User: A tyrosine sits in a loop near the very end of the target, a HIT domain-containing protein. How do changes to a 71-residue minibinder fare against this protein?

Target sequence: MFYILFCYYIKMNTLPNPIEGSLIFENKYLYVCLANFPITKGHSVVVWKEDVTDIHLLKRIEYEHLMDVVDQARNAILSTLGVEKVYLIYMDEVKHVHWHLVPRYDEEGFNVLTHNPKPLLDVSLAKDIIKHWKYLS

Starting binder: EPFDVEAALDNPKPENQDEIEAALEDLAEAGDVPAVARHLSTVSYAFKNGELPGFDDSFVERLAAIWERAR

Predicted complex (target, then binder):
């Protein structure tokens, strides 16, 4: 059962559109939203808007901006949820530059690679996360 | 007629700095936190890329202060 859901999420040829209300932050170049199928509460994605197939193809300034936003989003999630860790995961099976930010809760035996993702039901966390977002420096 | 911040940021002109700042203040007062964050991020990126010639050196800092109050 879980393998089928994981394979579907991993084997998608294109990224799904954000669920209404799940948007945390966007600008001209990227957006950040709650994952459509979160592995844990607060699982978010940072998505580069232009259709670039792999991170090594970004210009230096674009890569620096992407990673600045990844860092800022991770810090906002840490502050919002009070978790000690947010895993940063870059999966290259979908040919579109994006990062997964997966909060790790203190539960025994947790394994992010085998944890079953579930449909996003509560988008209200998006507003909480943006309120903890520090200005880009 | 309301000031169009997005149009102003697509073709940034130094004489529009005060109007951009006032528009972000209005958004912050209205509680539109995502819009303030979006515009600030656009300005910060443009500034880093040298796309804001003639803007005051303090402009990004003044907008960041609006964000700090709004968030």
């Amino acid at each position: 059962m879980f393998y089928i859901l994981f394979c579907y999420y991993i084997k998608m040829n294109t990224l799904p559109n954000p669920i209404e209300g799940s948007l945390i932050f966007e600008n001209k170049y990227l957006y950040v939203c709650l994952a459509n199928f979160p592995i844990t509460k607060g699982h978010s994605v940072v998505v580069w808007k232009e259709d670039v197939t792999d991170i090594h193809l970004l210009k230096r300034i674009e890569y620096e901006h992407l990673m600045d936003v990844v860092d800022q989003a991770r810090n906002a999630i840490l502050s919002t949820l009070g978790v000690e860790k947010v895993y940063l995961i870059y999966m290259d099976e979908v040919k579109h530059v994006h990062w997964h930010l997966v909060p790790r809760y203190d539960e025994e035996g947790f394994n992010v690679l085998t944890h079953n993702p579930k449909p996003l039901l509560d988008v209200s966390l998006a507003k909480d996360i943006i309120k903890h977002w520090k200005y880009l420096s | 007629e309301p000031f169009d911040v997005e149009a102003a940021l697509d073709n940034p002109k130094p004489e529009n700095q005060d109007e951009i700042e006032a528009a972000l203040e209005d958004l912050a007062e209205a509680g539109d936190v995502p819009a303030v964050a979006r515009h600030l991020s656009t300005v910060s990126y443009a500034f880093k890329n040298g796309e804001l010639p003639g803007f005051d050196d303090s402009f990004v800092e003044r907008l960041a202060a609006i964000w700090e109050r709004a968030r």

Expert: Every structure and outcome here comes from a computer prediction, with nothing measured in a lab. The starting binder has no reliable placement on the target. Each mutant is built on the incumbent, the best design so far, and compared with it.

User: What happens with glutamate in place of Ser44, in the binder's third helix?

Expert: This mutant ranks higher and becomes the incumbent. The serine has no dependable contacts to compare, but Glu44 hydrogen-bonds to target Tyr135 and rests against it. The longer side chain's reach to that tyrosine probably outweighs the cost of sitting near target Asp68, which is also negative.

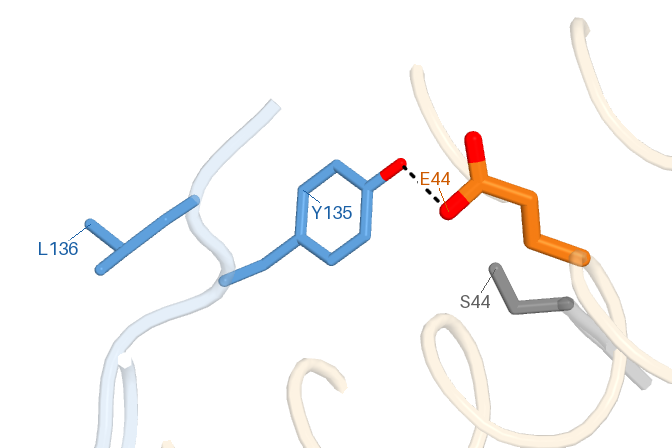
Glutamate in place of Ser44, with the old side chain gray, the new one orange, and target Tyr135 and Leu136 blue. Each close-up shows one of several predicted models, with close polar atoms joined by dashes; the discussion ignores those that don't recur across predictions.

User: And glutamine in place of Pro34, in the same helix?

Expert: It is expected to be a weaker binder, so proline stays. Pro34 lies against target Lys131 and Trp133, whereas the mutant has no trustworthy placement. In this arrangement, the compact proline ring may supply packing that a flexible, polar side chain cannot replace.

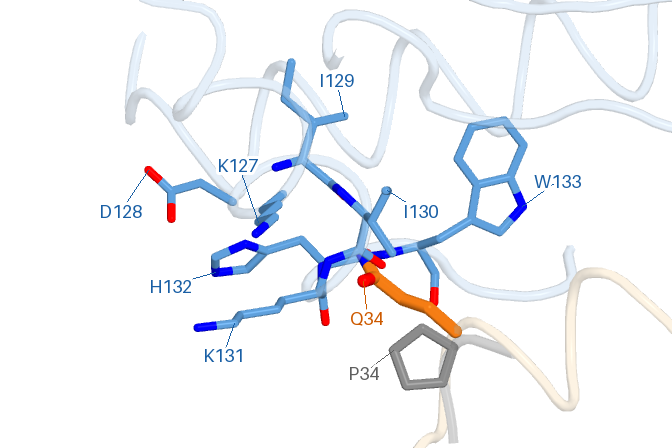
Glutamine in place of Pro34, overlaid on the earlier pose beside target Lys127 through Trp133.

User: How about tyrosine in place of Arg38, one turn along?

Expert: That ranks higher and is carried forward. Arg38 leans on target Phe25 and Trp133, while Tyr38 lies along target Glu26, Asn27 and Lys28, and the binder shifts. Its Asp10 gains a salt bridge to target Lys28, and its Ala37 and Ser41 settle onto target Phe25. In exchange, binder Pro34 leaves target Lys131 and Trp133, and binder Ala37 leaves target Lys134. The benefit may come from this repositioning, perhaps eased by removing a positive charge, more than from the ring itself.

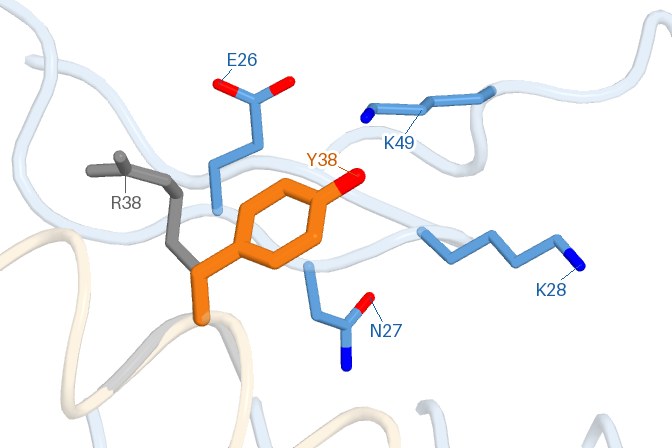
Tyrosine in place of Arg38, with the old binder overlaid on the new pose near target Glu26, Asn27 and Lys28.

User: What does tyrosine in place of Leu40 do?

Expert: The mutant ranks lower and is set aside. Both side chains reach from the third helix to press against target Tyr135, so the contacts do not explain the drop. Leucine may simply fit there better than a larger, stiffer ring.

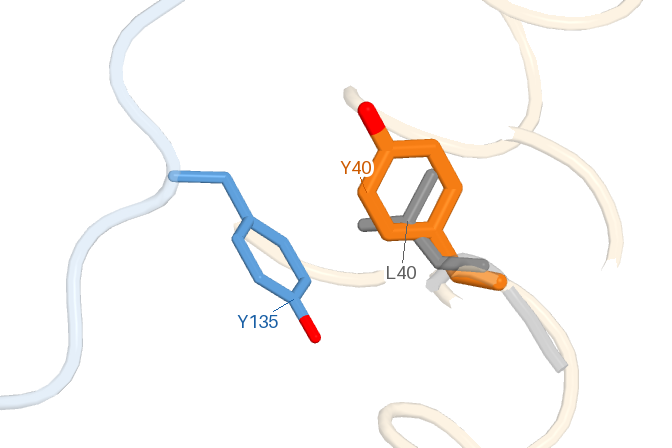
Tyrosine in place of Leu40, beside target Tyr135.

User: And histidine in place of Lys48, late in the third helix?

Expert: A much weaker binder is expected, and lysine stays. Lys48 only grazes target Ile61 and Asp68, and histidine grazes just the isoleucine. Losing a positive charge near the aspartate could matter, but such faint contacts hardly account for so large a fall.

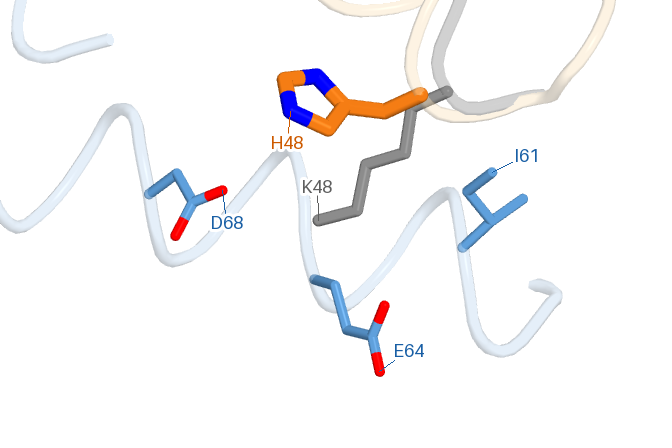
Histidine in place of Lys48, near target Ile61, Glu64 and Asp68.

User: What about leucine in place of Ala70, in the fourth helix?

Expert: It ranks about level, and the incumbent stands. Neither residue keeps a steady contact with the target. Elsewhere, binder Thr42 loses its hydrogen bond and packing with target Lys28, and binder Trp67 loses its packing with target Trp133. The contacts leave unclear why those losses cost so little.

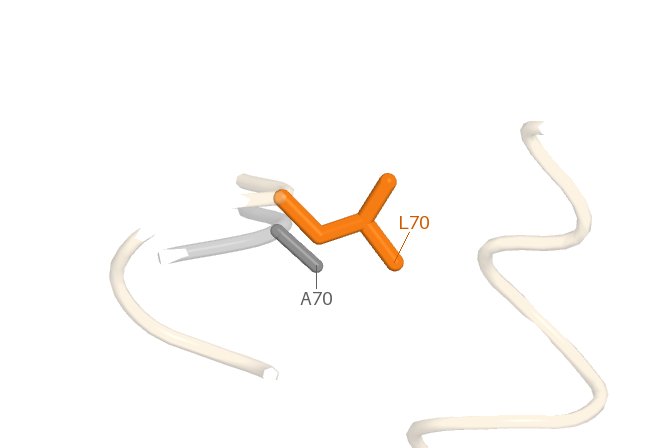
Leucine in place of Ala70, with no target residue close enough to draw.

User: Suppose a mutant has phenylalanine in place of Pro34, valine in place of Thr42, isoleucine in place of Glu44 and methionine in place of Tyr45?

Expert: It ranks far lower, and none of these third-helix changes is kept. In the incumbent, Pro34 brushes target Ile130, Thr42 hydrogen-bonds to the backbone of target Lys28, and Glu44 bonds to target Tyr135. Binder Tyr45 nestles among target Tyr29, Ile61, Glu62 and His65. The mutant cannot be placed reliably. Valine and isoleucine side chains cannot hydrogen-bond, and methionine lacks a broad ring, so several causes are plausible.

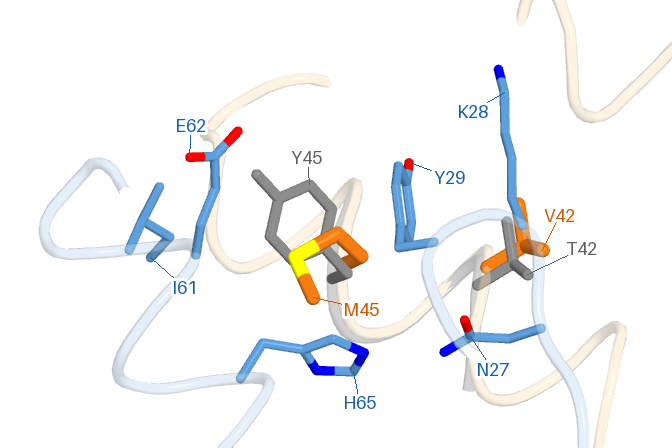
Methionine in place of Tyr45 and valine in place of Thr42, overlaid on the earlier pose near target Lys28, Tyr29, Ile61 and His65.

User: What comes of proline in place of Leu40?

Expert: This is expected to be a far weaker binder, so leucine remains. Leu40 rests on target Tyr135, but with proline the whole placement becomes uncertain. Proline lacks the backbone hydrogen that a helix needs in its middle, so it probably distorts the third helix here.

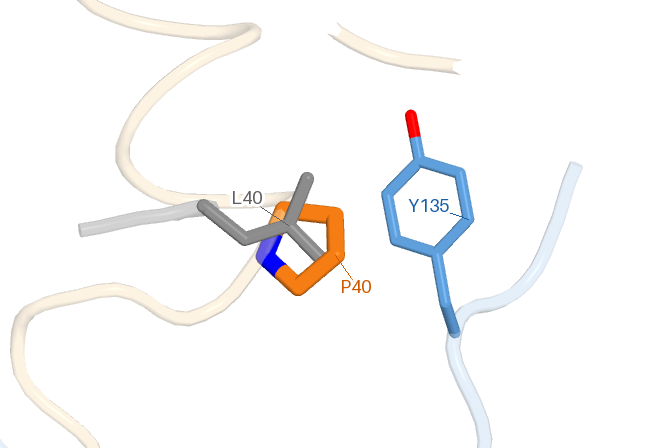
Proline in place of Leu40, beside target Tyr135.

User: How about leucine in place of Ala37, serine in place of Tyr38, threonine in place of Glu44 and glutamine in place of Arg71?

Expert: Together they rank lower and are dropped. Binder Leu37 keeps alanine's contact with target Phe25 and adds target Trp133 and Tyr135. Ser38 trades the tyrosine's packing for a hydrogen bond to the backbone of target Glu26, while Thr44 still bonds to target Tyr135. At the binder's tail, Arg71 bonds to the backbone of target Lys131 and lies against target Lys134; glutamine bonds to the backbone of target Trp133 instead. New contacts evidently need not mean a better fit, though no single change can be blamed.

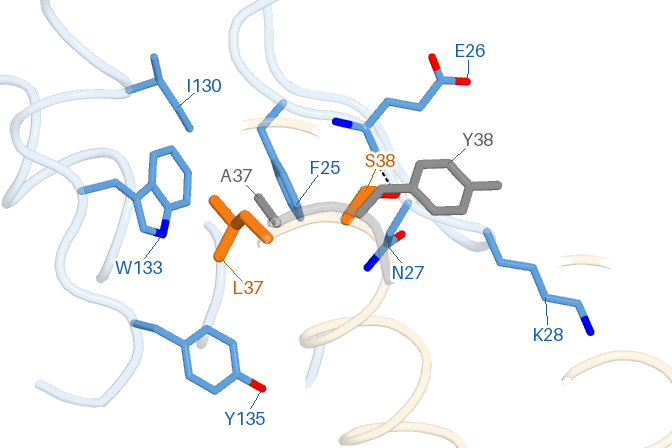
Leucine in place of Ala37 and serine in place of Tyr38, near target Phe25, Glu26, Trp133 and Tyr135.

User: And leucine in place of Ala37, arginine in place of Tyr38, arginine in place of Lys48 and glutamine in place of Arg71?

Expert: This mutant ranks far lower, leaving the incumbent unchanged. The replaced residues touch target Phe25 through Lys28, Lys131 and Lys134, and faintly Ile61 and Asp68. The new complex is too uncertain for its contacts to be read. Restoring binder Arg38 reverses an earlier gain and may contribute, but its effect is not isolated.

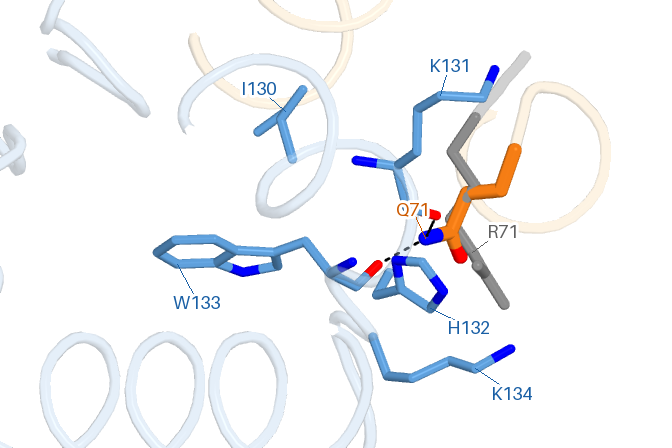
Glutamine in place of Arg71, beside target Ile130 through Lys134.

User: What about serine in place of Thr42, arginine in place of Lys48, phenylalanine in place of Asn49 and valine in place of Trp67?

Expert: The prediction is a much weaker binder, and nothing carries forward. In the incumbent, Trp67 spreads from the fourth helix across target Ile130, Trp133 and Tyr135, and hydrogen-bonds to the backbone of that tryptophan. Binder Thr42 meets target Lys28, while binder Asn49 and, lightly, Lys48 meet target Ile61. The mutant finds no convincing arrangement. Valine's much smaller surface is one possible cause among the four changes.

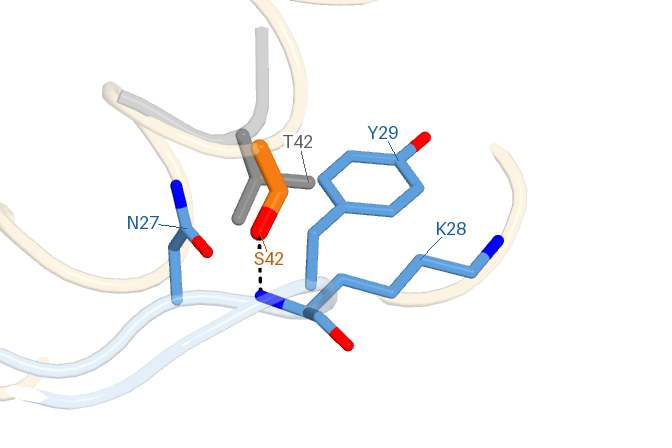
Serine in place of Thr42, near target Asn27, Lys28 and Tyr29.

User: What does glutamine in place of Pro34 do on the present incumbent?

Expert: Here it ranks higher and is kept. Since the binder's shift, Pro34 only skims target Ile130, whereas Gln34 hydrogen-bonds to the backbone of target Leu23 and Ile24. Proline apparently has little packing left to lose, and glutamine's amide suits the backbone now within reach. The same change can thus have opposite effects in different poses.

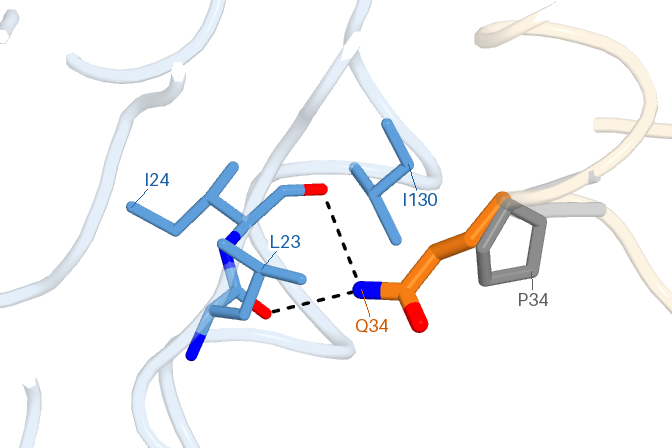
Glutamine in place of Pro34, near target Leu23, Ile24 and Ile130.

User: And tyrosine in place of Trp67?

Expert: That mutant ranks far lower and is not adopted. Trp67 covers target Ile130, Trp133 and Tyr135 and makes its backbone hydrogen bond, while the tyrosine version has no dependable placement. With the rest of the binder as it is, the smaller ring may be unable to maintain that fit.

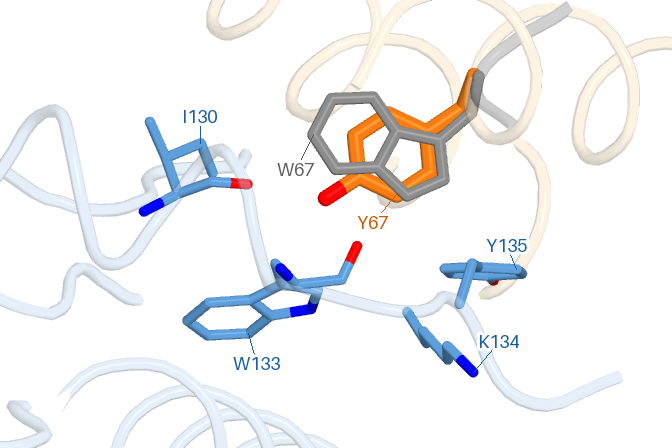
Tyrosine in place of Trp67, overlaid on the earlier pose near target Ile130, Trp133, Lys134 and Tyr135.

User: Suppose there is valine in place of Ala37, phenylalanine in place of Ser41, valine in place of Ala64 and glutamine in place of Glu68?

Expert: It is expected to be a far weaker binder, so the incumbent holds. Binder Ala37 and Ser41 sit against target Phe25, and the serine also hydrogen-bonds to target Asn27. In the fourth helix, Ala64 and Glu68 lightly touch target Tyr135. The mutant's position is unresolved. Crowding where small residues face the target is a reasonable guess, though the changes cannot be separated.

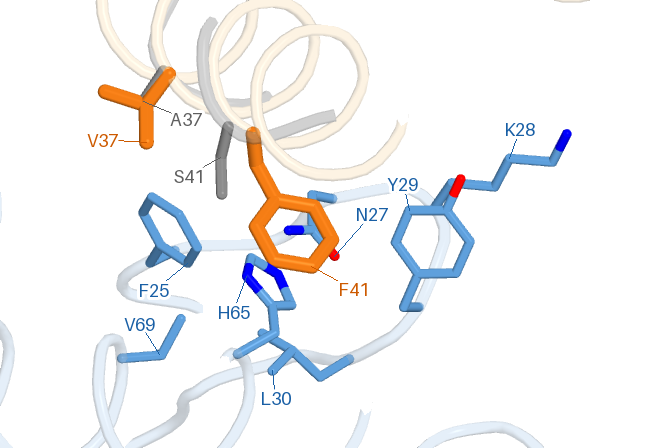
Phenylalanine in place of Ser41 and valine in place of Ala37, overlaid on the earlier pose near target Phe25, Asn27 and His65.

User: What happens with tryptophan in place of Asn49?

Expert: It ranks far lower, and asparagine stays. Asn49, late in the third helix, rests on target Ile61. Tryptophan keeps that contact and adds target Glu64, so the contacts alone do not explain the fall. A bulky, mostly nonpolar ring may be ill suited to this partly charged surface.

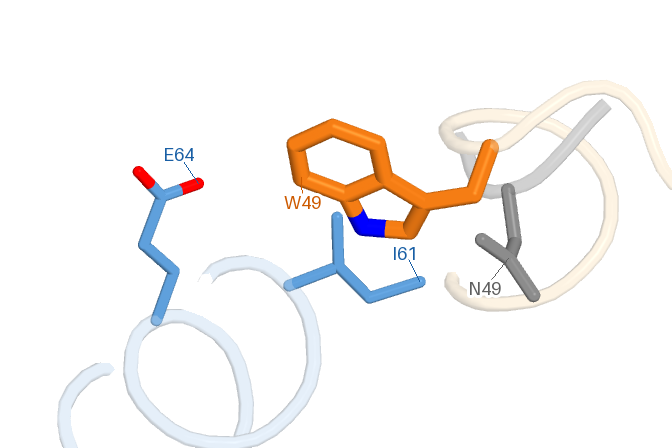
Tryptophan in place of Asn49, beside target Ile61 and Glu64.

User: How about isoleucine in place of Leu40, phenylalanine in place of Tyr45, isoleucine in place of Glu51 and proline in place of Glu68?

Expert: A much weaker binder is predicted, and the set is dropped. Phe45 keeps the tyrosine's packing partners, but Ile40 loses leucine's contact with target Tyr135. The light touches of binder Glu51, in a loop, on target Tyr29 and of binder Glu68 on target Lys134 and Tyr135 vanish. Binder Gln34 also loses its bond to target Ile24, and binder Trp67 loses its packing with target Ile130 and its bond to target Trp133. Proline may disturb the fourth helix, but that is not isolated here.

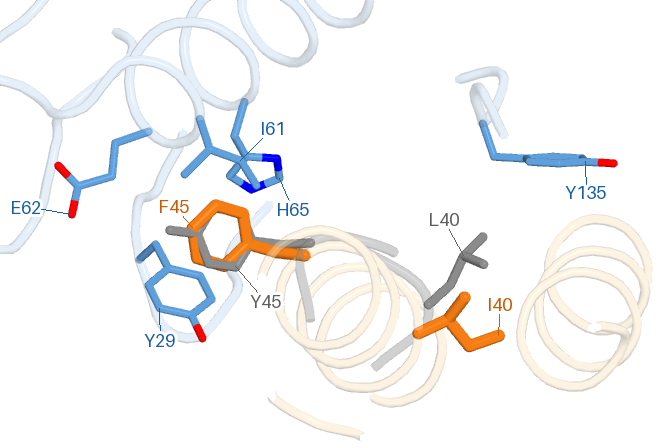
Phenylalanine in place of Tyr45 and isoleucine in place of Leu40, near target Tyr29, Ile61, His65 and Tyr135.

User: And glycine in place of Tyr38, leucine in place of Ala46, tyrosine in place of Trp67 and tyrosine in place of Arg71?

Expert: This mutant ranks higher and becomes the incumbent. Gly38 gives up the ring's packing and merely skims target Phe25, Glu26 and Asn27. Leu46 brushes target Tyr29, where alanine has no steady contact. Tyr67 narrows tryptophan's spread to target Tyr135, packing there and bonding to its backbone. Tyr71 loses arginine's bond to target Lys131 but still lies against target Lys134, now without like-charge repulsion.

Binder Ala37 and Ser41 leave target Phe25 as binder Gln34 takes it up. Ala37 now meets target Tyr135, and Glu44 reaches target Ser137. Since binder Tyr67 alone ranks far lower, its effect seems to depend on the accompanying changes, none of which can be credited singly.

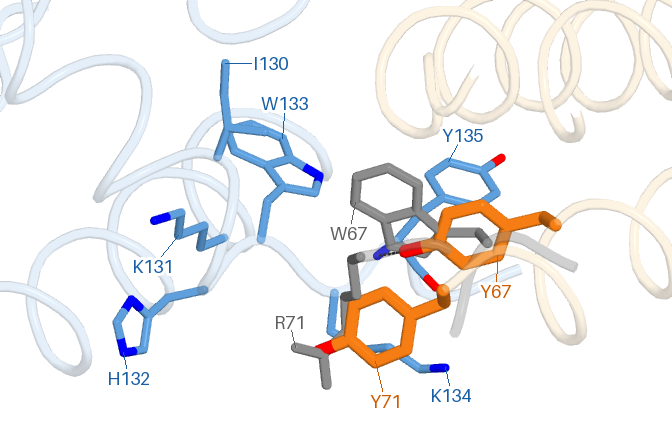
Tyrosine in place of Trp67 and tyrosine in place of Arg71, beside target Ile130 through Tyr135.

User: Which design is best overall?

Expert: This last incumbent, which ranks far higher than the start and has a confidently predicted interface. It carries Gln34, Gly38, Glu44, Leu46, Tyr67 and Tyr71.

Final binder: EPFDVEAALDNPKPENQDEIEAALEDLAEAGDVQAVAGHLSTVEYLFKNGELPGFDDSFVERLAAIYERAY

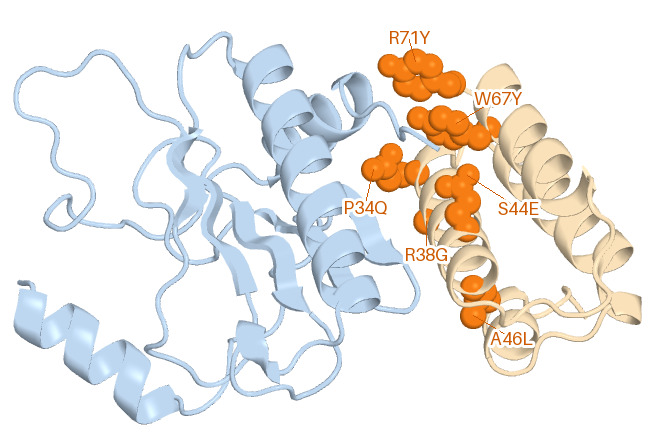
The whole final complex, with the target pale blue, the binder pale orange and side chains that differ from the start as orange spheres.

User: What does this target want from a binder?

Expert: The predictions favor surrounding target Tyr135 from the third and fourth helices. Binder Ala37, Leu40 and Ser41 pack against it, Tyr67 bonds to its backbone, and Glu44 offers a long polar side chain that bonds to both it and target Ser137.

Along target Ile24 through Lys28, they favor polar partners: binder Gln34 and Thr42 for the backbone, Ser41 for target Asn27, and an acidic Asp10 for target Lys28. The binder's aromatic Tyr45 covers target Tyr29, Ile61, Glu62 and His65, with the modestly sized binder Asn49 beside it. Target Lys134 takes a salt bridge from binder Glu68 and packing from the uncharged Tyr71. Several of these roles rest on modelled contacts rather than isolated changes.

In the binder, the predictions disfavor proline or tyrosine at position 40, arginine at 38, histidine at 48, tryptophan at 49 and, less certainly, added bulk at 37 and 41. Positions 34 and 67 depend on context, so their side chains are best judged together with the pose and the other changes.